# Shaping an antibody against an Rrf2 family regulator

How can an antibody hold a surface where a few hydrophobic side chains sit among many charged and polar ones? Covering the oily groups is favorable, but any polar group covered along with them loses its water and needs a new partner. This is the problem posed by a largely helical site on an Rrf2 family transcriptional regulator from Candidatus Desantisbacteria.

Target sequence: MKLPIKVHYAIVIMTDIAVQGQGNTVTGNDIAHRQNISFPFVSQILNKLKHAGLLESVRGGVLGGYILKGLPSMVTIKQIAEAVEAPIEIRPSEEIKTNQMIDEIICSLWERITEKLENISENVTLEDIIRWISEGIVTMKEGVAS

Starting antibody Fv: VH: QVQLQESGPGLVKPSETLSLTCTVSGFSMNNYLDHWVRQAPGKGLEWLGVIAGPFLGSYNTPFTSRLTISVDTSKNQFSLKLSSVTAADTAVYYCARNYRGGFAHWGQGTLVTVSS VL: EIVLTQSPDFQSVTPKEKVTITCRASQSVGTLLHWYQQKPDQSPKLLIKHASELESGIPSRFSGSGSGTDFTLTINSLEAEDAATYYCQQTYLLRSTFGQGTKLEIK

The predicted pose of the binder on its target:
């Protein structure tokens, strides 16, 4: 099981914008340089985040700048994952045809795991990510476990 | 035990670049946030910026065009460069480490005087 | 930028008295507000983190309260060694600002 790579990079990009911008625009070029990510990949993610309504662009999008739309406390990990079209879920990649009762139990297990992941992603905000960066891993564990 | 120590020239000419290094001992820089703060003589504390390893940082708005903070994790050092200095940049410069909220660890501070 | 305004700027206090210093933020910082003590020619010393958490090694006569925009540092029974300048600090979104400082003197 792996976190979709687009979700990871989208969180990094959103974090960078929230930390750097403070109401000012942040360029895709600067994000790519600071975060050591290829500019084309940053540009792809920024376009998806803008179309989802998480960012506003100024003066031509990728070559101009981006501003966070709204407050970091209002942006959830789930919203970011959905914006890059990579929902956080665990499923078999194809239909399974074996013993029906066993398959149903295993599928039910995966659904419960997915529900827990969705619950975490709905309750973690960009503000939480930034706060945990400044306060360390112990605060993150306490916040998530509650 | 974490210890921070500032080093660099105490005198800088106007229009030149102020350059300081903070050496951190005790723990790796990879899990912490490191800051520069300054205090002009007789004045309050002024935050300059933060770095979290080589990839994430932020600068106080008035300094964004003149300030660079960099890190060398192999040496447990981070550095400050402030270009185009004037007499207004005369201050005691501190490095500090954020751990679990607030700056629990500070260097002793180093006075940098900008004078011709 | 988040501006922190401390009150008072200066206070002369008799030992054993209770001292209250306030800090007001120009916008909410949640509980990301910290308090420091600085004596002449010394580095700042962290007293209180997260508005109300006493830092290890700090005497229990120091306490902090508040959230959002209004915060208070209290010294219950001032000691002579508490003569210093006190600063509040916010750390919202990895950035930081300090209040202008409050100088305490002993009568």
């Amino acid at each position: 099981m792996k976190l979709p790579i687009k979700v990871h990079y989208a969180i990094v990009i959103m974090t960078d914008i929230a930390v750097q911008g403070q109401g000012n625009t942040v360029t895709g070029n600067d994000i790519a340089h600071r975060q050591n990510i290829s500019f084309p990949f940053v540009s792809q993610i920024l376009n998806k985040l803008k179309h989802a309504g998480l960012l506003e662009s100024v003066r031509g999008g990728v070559l101009g700048g981006y501003i966070l739309k709204g407050l970091p406390s209002m942006v959830t990990i789930k919203q970011i994952a959905e914006a890059v079209e990579a929902p956080i879920e665990i499923r078999p990649s194809e239909e399974i045809k074996t013993n029906q009762m066993i398959d149903e139990i295993i599928c039910s297990l995966w659904e419960r795991i997915t529900e827990k992941l969705e619950n975490i992603s709905e309750n973690v905000t960009l503000e939480d990510i930034i706060r945990w960066i400044s306060e360390g891993i112990v605060t993150m564990k306490e916040g998530v476990a509650s | 035990q974490v210890q921070l120590q500032e080093s660099g020239p105490g005198l800088v000419k106007p229009s030149e670049t102020l350059s300081l290094t903070c050496t951190v001992s005790g723990f790796s820089m990879n899990n912490y946030l490191d800051h520069w703060v300054r205090q002009a003589p007789g004045k309050g504390l002024e935050w300059l910026g933060v770095i979290a390893g080589p990839f994430l940082g932020s600068y106080n708005t008035p300094f964004t065009s003149r300030l660079t903070i960099s890190v060398d994790t192999s040496k447990n050092q981070f550095s400050l460069k402030l270009s185009s200095v004037t007499a207004a940049d005369t201050a005691v410069y501190y490095c500090a480490r954020n751990y679990r909220g607030g700056f629990a660890h500070w260097g002793q501070g180093t006075l940098v005087t900008v004078s011709s | 930028e988040i501006v922190l305004t401390q009150s008072p700027d200066f206070q002369s206090v008799t030992p054993k008295e209770k001292v209250t210093i306030t800090c007001r933020a120009s916008q909410s910082v949640g509980t990301l507000l910290h308090w420091y003590q600085q004596k002449p020619d010394q580095s700042p010393k962290l007293l209180i983190k997260h508005a109300s958490e006493l830092e290890s090694g700090i005497p229990s006569r120091f306490s902090g309260s508040g959230s959002g925009t209004d915060f208070t540092l209290t010294i219950n029974s001032l000691e002579a060694e508490d003569a210093a300048t006190y600063y509040c600090q916010q750390t919202y979104l990895l950035r930081s600002t300090f209040g202008q400082g409050t100088k305490l003197e002993i009568k």

All structures and binding changes here are a computational model's predictions, not experimental observations. Antibody residues are marked HC (heavy chain) or LC (light chain) and numbered sequentially along each chain, not by an antibody scheme. Residues without a chain label belong to the target.

At the start, HC L33, HC L56, LC L93 and LC L94 cover a patch formed by V19, P72, I130, I133 and S134. Around it, LC H50, LC Y92 and LC R95 hydrogen-bond to E135, E127 and Q22, respectively. Each design is built on the running best and compared with it.

## 1. HC F55R/N98V and LC L32E/T91D

HC F55 hydrogen-bonds to Q35 through its backbone, HC N98 grazes S134, LC L32 rests on R131, and LC T91 has no steady partner. What happens with HC F55R/N98V and LC L32E/T91D together?

Computed binding goes up, and this design becomes the running best. HC R55 keeps the backbone bond and adds packing against Q35, HC V98 meets E135, and LC D91 brushes S134. LC E32 stays against R131, though near the like charge of E135.

The antibody also shifts, so that HC L56 reaches V19 and the backbones of HC R100 and HC G101 bond to that of E135. The extra contacts plausibly explain the gain, but no single mutation can be credited.

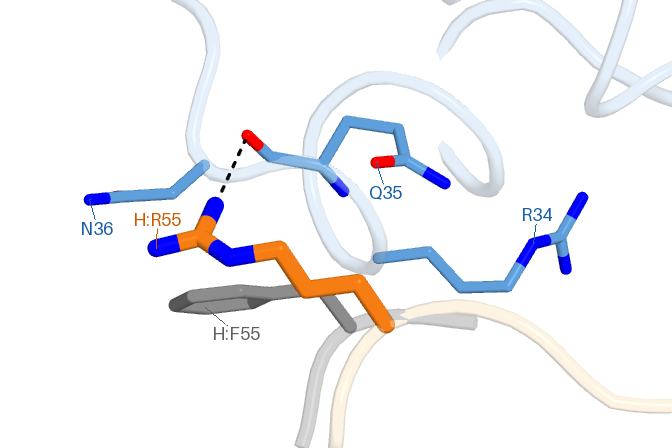
HC F55R is shown with the old side chain in gray, the new one in orange, and target R34, Q35 and N36 in blue. Only one of the repeated predictions is pictured each time, with dashes for its possible hydrogen bonds; the discussion ignores those that don't recur across predictions.

## 2. HC L56E

HC L56, in CDR-H2, lies against V19 and I133. What does a carboxylate do here, in HC L56E?

The predicted loss is large, and the leucine stays. The model cannot place this antibody reliably, so there are no new contacts to inspect. Glutamate would probably have to shed water against two hydrocarbon side chains that offer its charge nothing in return.

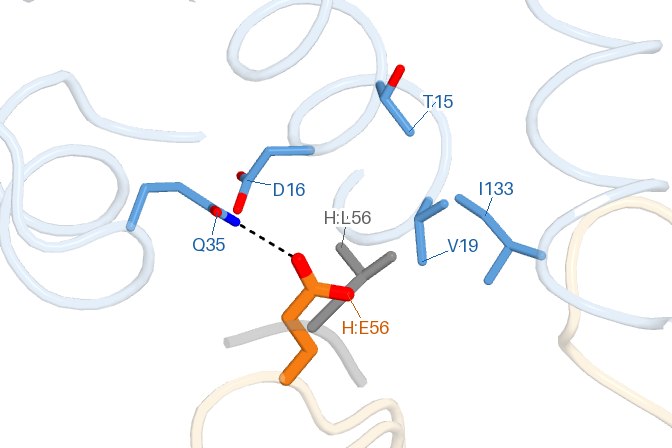
HC L56E appears with target T15, D16, V19, Q35 and I133.

## 3. HC R55L/Y99K and LC L94Q/R95T

HC R55 engages Q35, HC Y99 skims E135, LC L94 covers V19, I133 and S134, and LC R95 leans on Q22. How does a design with HC R55L/Y99K and LC L94Q/R95T fare?

It ranks far lower and is dropped, with no dependable bound structure. A polar glutamine facing the hydrophobic patch is one suspect, although any of the four mutations could contribute.

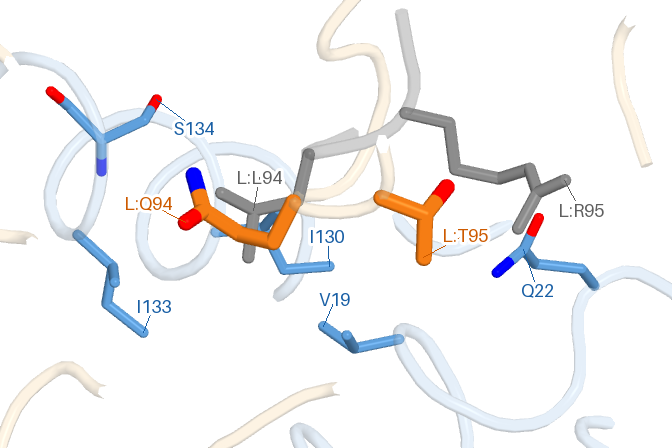
LC L94Q/R95T is drawn beside target V19, Q22, I130, I133 and S134.

## 4. HC Y99N/R100L and LC L93R/L94V

In CDR-H3, HC Y99 brushes E135 and HC R100 bonds to it backbone to backbone. In CDR-L3, LC L93 contacts E127 and I130, while LC L94 contacts V19, I133 and S134. What follows from HC Y99N/R100L with LC L93R/L94V?

Computed binding goes down sharply, leaving the running best unchanged. No trustworthy pose emerges. Trading one leucine for a charged residue and shortening its neighbor may spoil the hydrophobic fit, but the HC mutations could matter too.

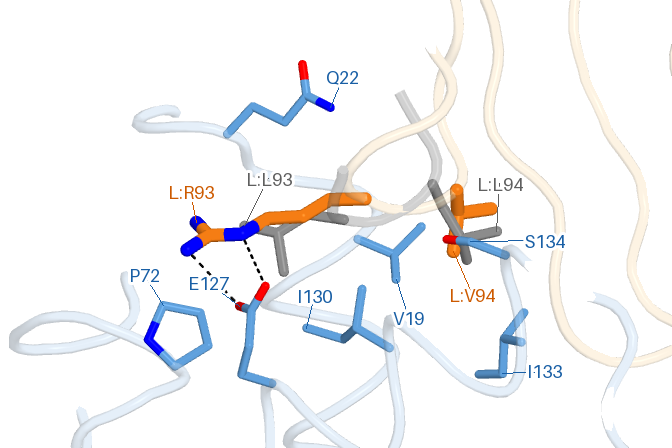
LC L93R/L94V is shown with target residues including V19, P72, E127, I130 and I133.

## 5. HC R100Y and LC R95L

HC R100 holds E135 through the backbone, and LC R95 lies along Q22. What is the effect of replacing both arginines through HC R100Y and LC R95L?

The predicted effect is strongly negative, so both arginines remain. The bound arrangement becomes uncertain. Leucine cannot offer Q22 a polar partner, and tyrosine might alter the shape of CDR-H3, but this pair does not separate those possibilities.

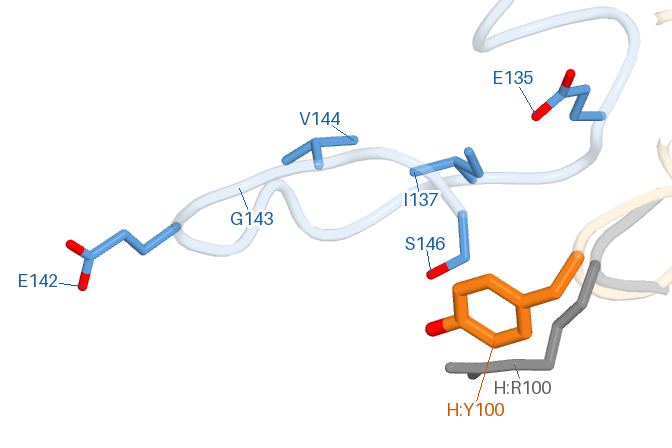
HC R100Y appears with target E135, I137, E142, G143, V144 and S146.

## 6. LC L94T

LC L94 spans V19, I133 and S134. How does the interface respond to LC L94T alone?

This mutation is expected to reduce affinity and is not kept. Without a reliable pose, the reason must be inferred: threonine is shorter and more polar, so it probably covers the patch less well. The earlier designs with glutamine or valine here are consistent with a need for both reach and hydrophobicity.

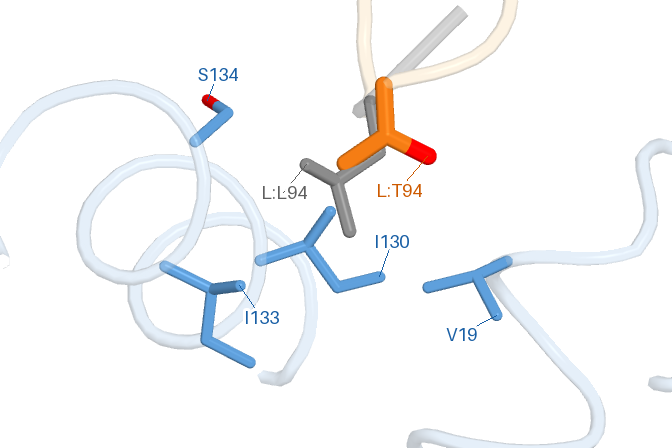
LC L94T is drawn with target V19, I130, I133 and S134.

## 7. LC Y92W

LC Y92 both rests against E127 and hydrogen-bonds to it. What does the larger ring of LC Y92W bring?

The result is a predicted loss, and tyrosine stays. Tryptophan still lies against E127 but loses the hydrogen bond, while LC L94 gains a backbone bond to S134. The tyrosine hydroxyl, a good donor to a carboxylate, seems to be worth more than the added ring surface.

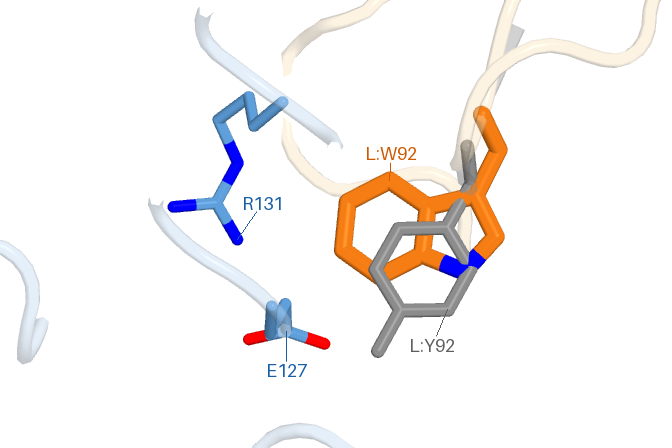
LC Y92W is shown beside target E127 and R131.

## 8. HC Y99E

HC Y99 makes only glancing contact with E135. What happens when HC Y99E puts one acid near another?

Computed binding is about the same, and the running best keeps its tyrosine. The glutamate touches E135 just as lightly. This side chain probably stays largely in water, where repulsion between charges is screened.

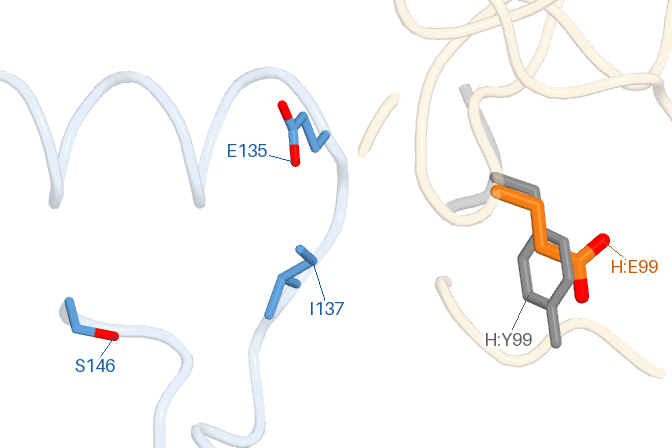
HC Y99E appears with target E135, I137 and S146.

## 9. HC S58E

HC S58, in CDR-H2, only grazes V19. How does glutamate fare at this position, in HC S58E?

The design ranks far lower and is discarded, and the model finds no convincing placement for it. A longer, charged side chain may be forced against hydrophobic V19. Compared with the previous design, this shows that a light contact says little about what a position tolerates.

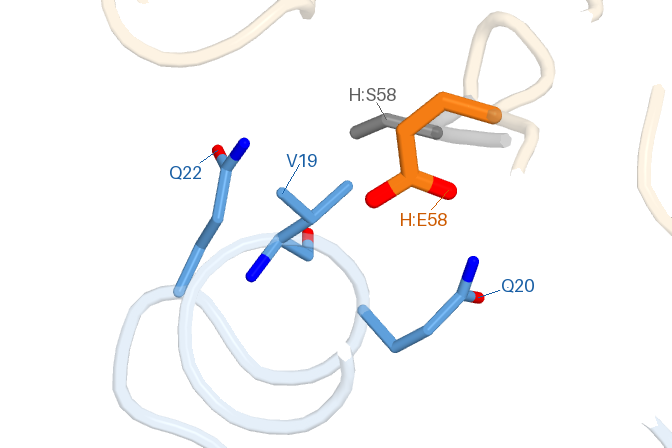
HC S58E is drawn near target V19, Q20 and Q22.

## 10. HC L56T/S58F/Y99M/G101R

HC L56 covers V19 and I133, HC S58 brushes V19, HC Y99 brushes E135, and HC G101 bonds to E135 through its backbone. Where does HC L56T/S58F/Y99M/G101R lead?

Computed binding goes down, and none of these mutations is retained. In a shifted pose, HC F58 meets V19, Q20 and R34, and HC M99 reaches V138. HC R101 forms a salt bridge with E135 but sits near the like charge of R131.

Meanwhile, HC T56 leaves the hydrophobic patch, HC R55 exchanges its hold on Q35 for contact with N36, and HC G57 loses its bond to Q20. The new contacts apparently fail to repay the loss of these CDR-H2 anchors.

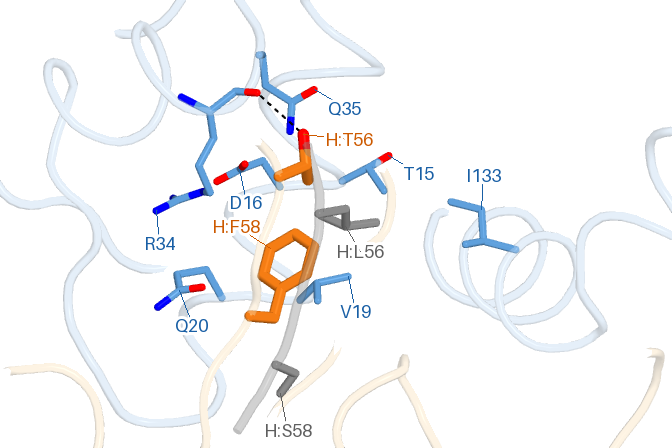
HC L56T/S58F is shown with target residues including V19, Q20, R34, Q35 and I133.

## 11. LC R95A

LC R95 lies against Q22. What comes of trimming it to a methyl group with LC R95A?

The predicted effect is negative, so arginine is retained. The pose is too uncertain to read, but alanine presumably cannot reach Q22. The designs with threonine or leucine here also rank lower, which fits a preference for a long polar side chain, though both carry other mutations.

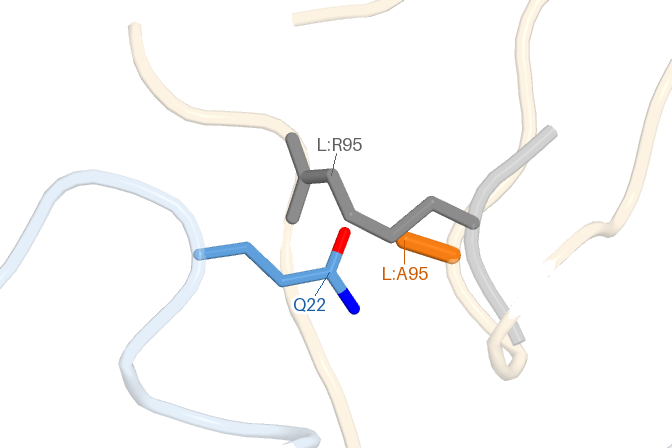
LC R95A appears beside target Q22.

## 12. HC G57P

HC G57 hydrogen-bonds to Q20 through its backbone. What happens when HC G57P swaps the most flexible residue for the most constrained?

There is a predicted gain, making this the running best. Proline keeps the Q20 bond and rests against R34, while HC R55 adds contact with N36. The ring may hold CDR-H2 near its bound shape, lowering the cost of ordering the loop.

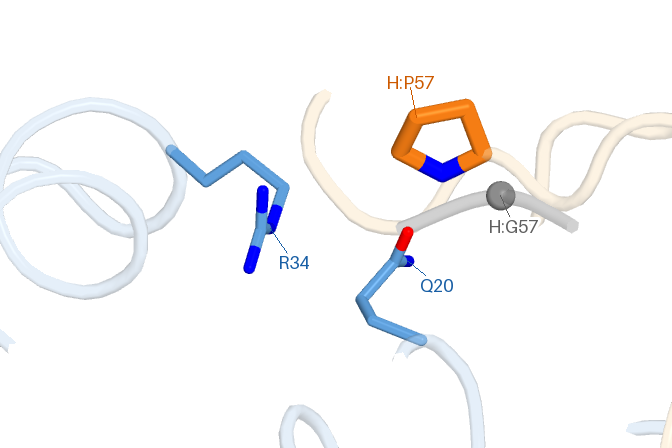
HC G57P is drawn with target Q20 and R34.

## 13. HC L33V

HC L33, in CDR-H1, touches I133 and S134. How does the shorter side chain of HC L33V compare?

It is expected to enhance affinity and joins the running best. Valine keeps the contact with S134 and gives up I133, so the contacts alone do not explain the gain.

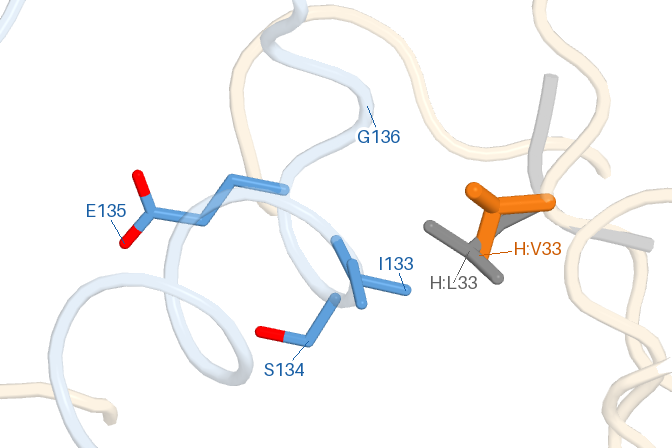
HC L33V is shown near target I133, S134, E135 and G136.

## 14. HC R55F/R100K

HC R55 now hydrogen-bonds to the backbone of R34, bonds to Q35 through its own backbone, and lies against Q35 and N36. HC R100 still pairs with the backbone of E135. What does HC R55F/R100K do?

The design ranks lower, and both arginines stay. HC K100 preserves the E135 bond, whereas HC F55 keeps only the backbone bond to Q35. The lost side-chain contacts point toward HC position 55 as the cause, though lysine is not tested alone.

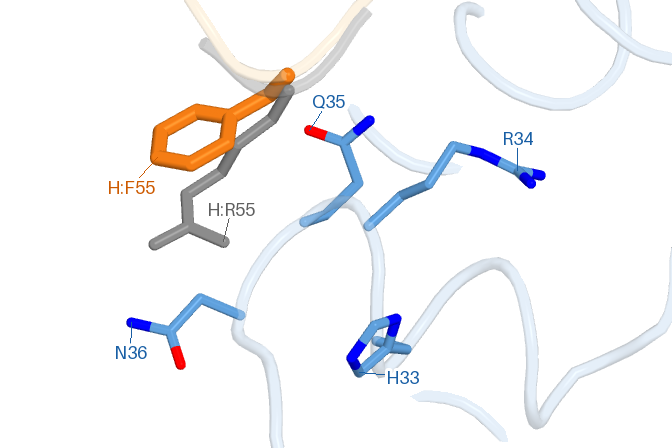
HC R55F appears with target H33, R34, Q35 and N36.

## 15. LC E55V/D91I

LC E55, in CDR-L2, has no lasting target contact, and LC D91, in CDR-L3, just brushes S134. What happens when LC E55V/D91I makes both positions hydrophobic?

Computed binding goes up, and both mutations are kept. Neither new side chain adds a target contact, but LC L93 trades E127 for packing and a backbone hydrogen bond with Q22. The benefit may be indirect, through loop shape or reduced negative charge, and cannot be assigned to either mutation.

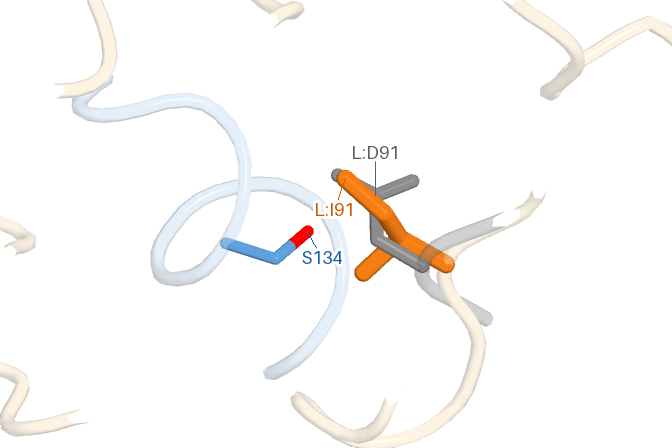
LC D91I is drawn beside target S134.

## What does this target want?

Design 15 is the overall best and ranks far higher than the start in predicted binding. Relative to the start, it carries HC L33V/F55R/G57P/N98V and LC L32E/E55V/T91I.

Final sequence: VH: QVQLQESGPGLVKPSETLSLTCTVSGFSMNNYVDHWVRQAPGKGLEWLGVIAGPRLPSYNTPFTSRLTISVDTSKNQFSLKLSSVTAADTAVYYCARVYRGGFAHWGQGTLVTVSS VL: EIVLTQSPDFQSVTPKEKVTITCRASQSVGTELHWYQQKPDQSPKLLIKHASELVSGIPSRFSGSGSGTDFTLTINSLEAEDAATYYCQQIYLLRSTFGQGTKLEIK

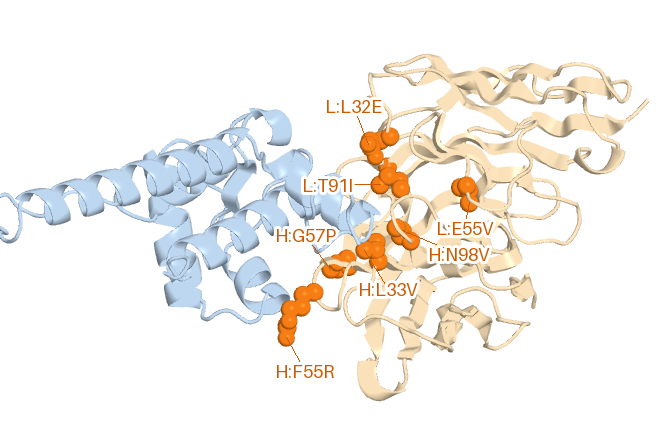
The whole final complex shows the target in pale blue, the antibody in pale orange, and side chains that differ from the start as orange spheres.

The predictions favor a hydrophobic center, with HC L56 and LC L94 on V19 and I133, and LC L93 on P72 and I130. Around it, they favor polar side chains with matching partners: LC Y92 at E127, LC R95 at Q22, and HC R55 along R34, Q35 and N36. E135 is held by HC V98, the backbones of HC R100 and HC G101, and LC H50, which is never varied.

The model also prefers proline at HC 57, with the backbone bond to Q20 intact, valine at HC 33, and a hydrophobic pair over two acids at LC 55 and LC 91. It disfavors glutamate at HC 56 or HC 58, shorter or polar replacements for LC L94, truncation of LC R95, and tryptophan in place of the hydrogen-bonding LC Y92.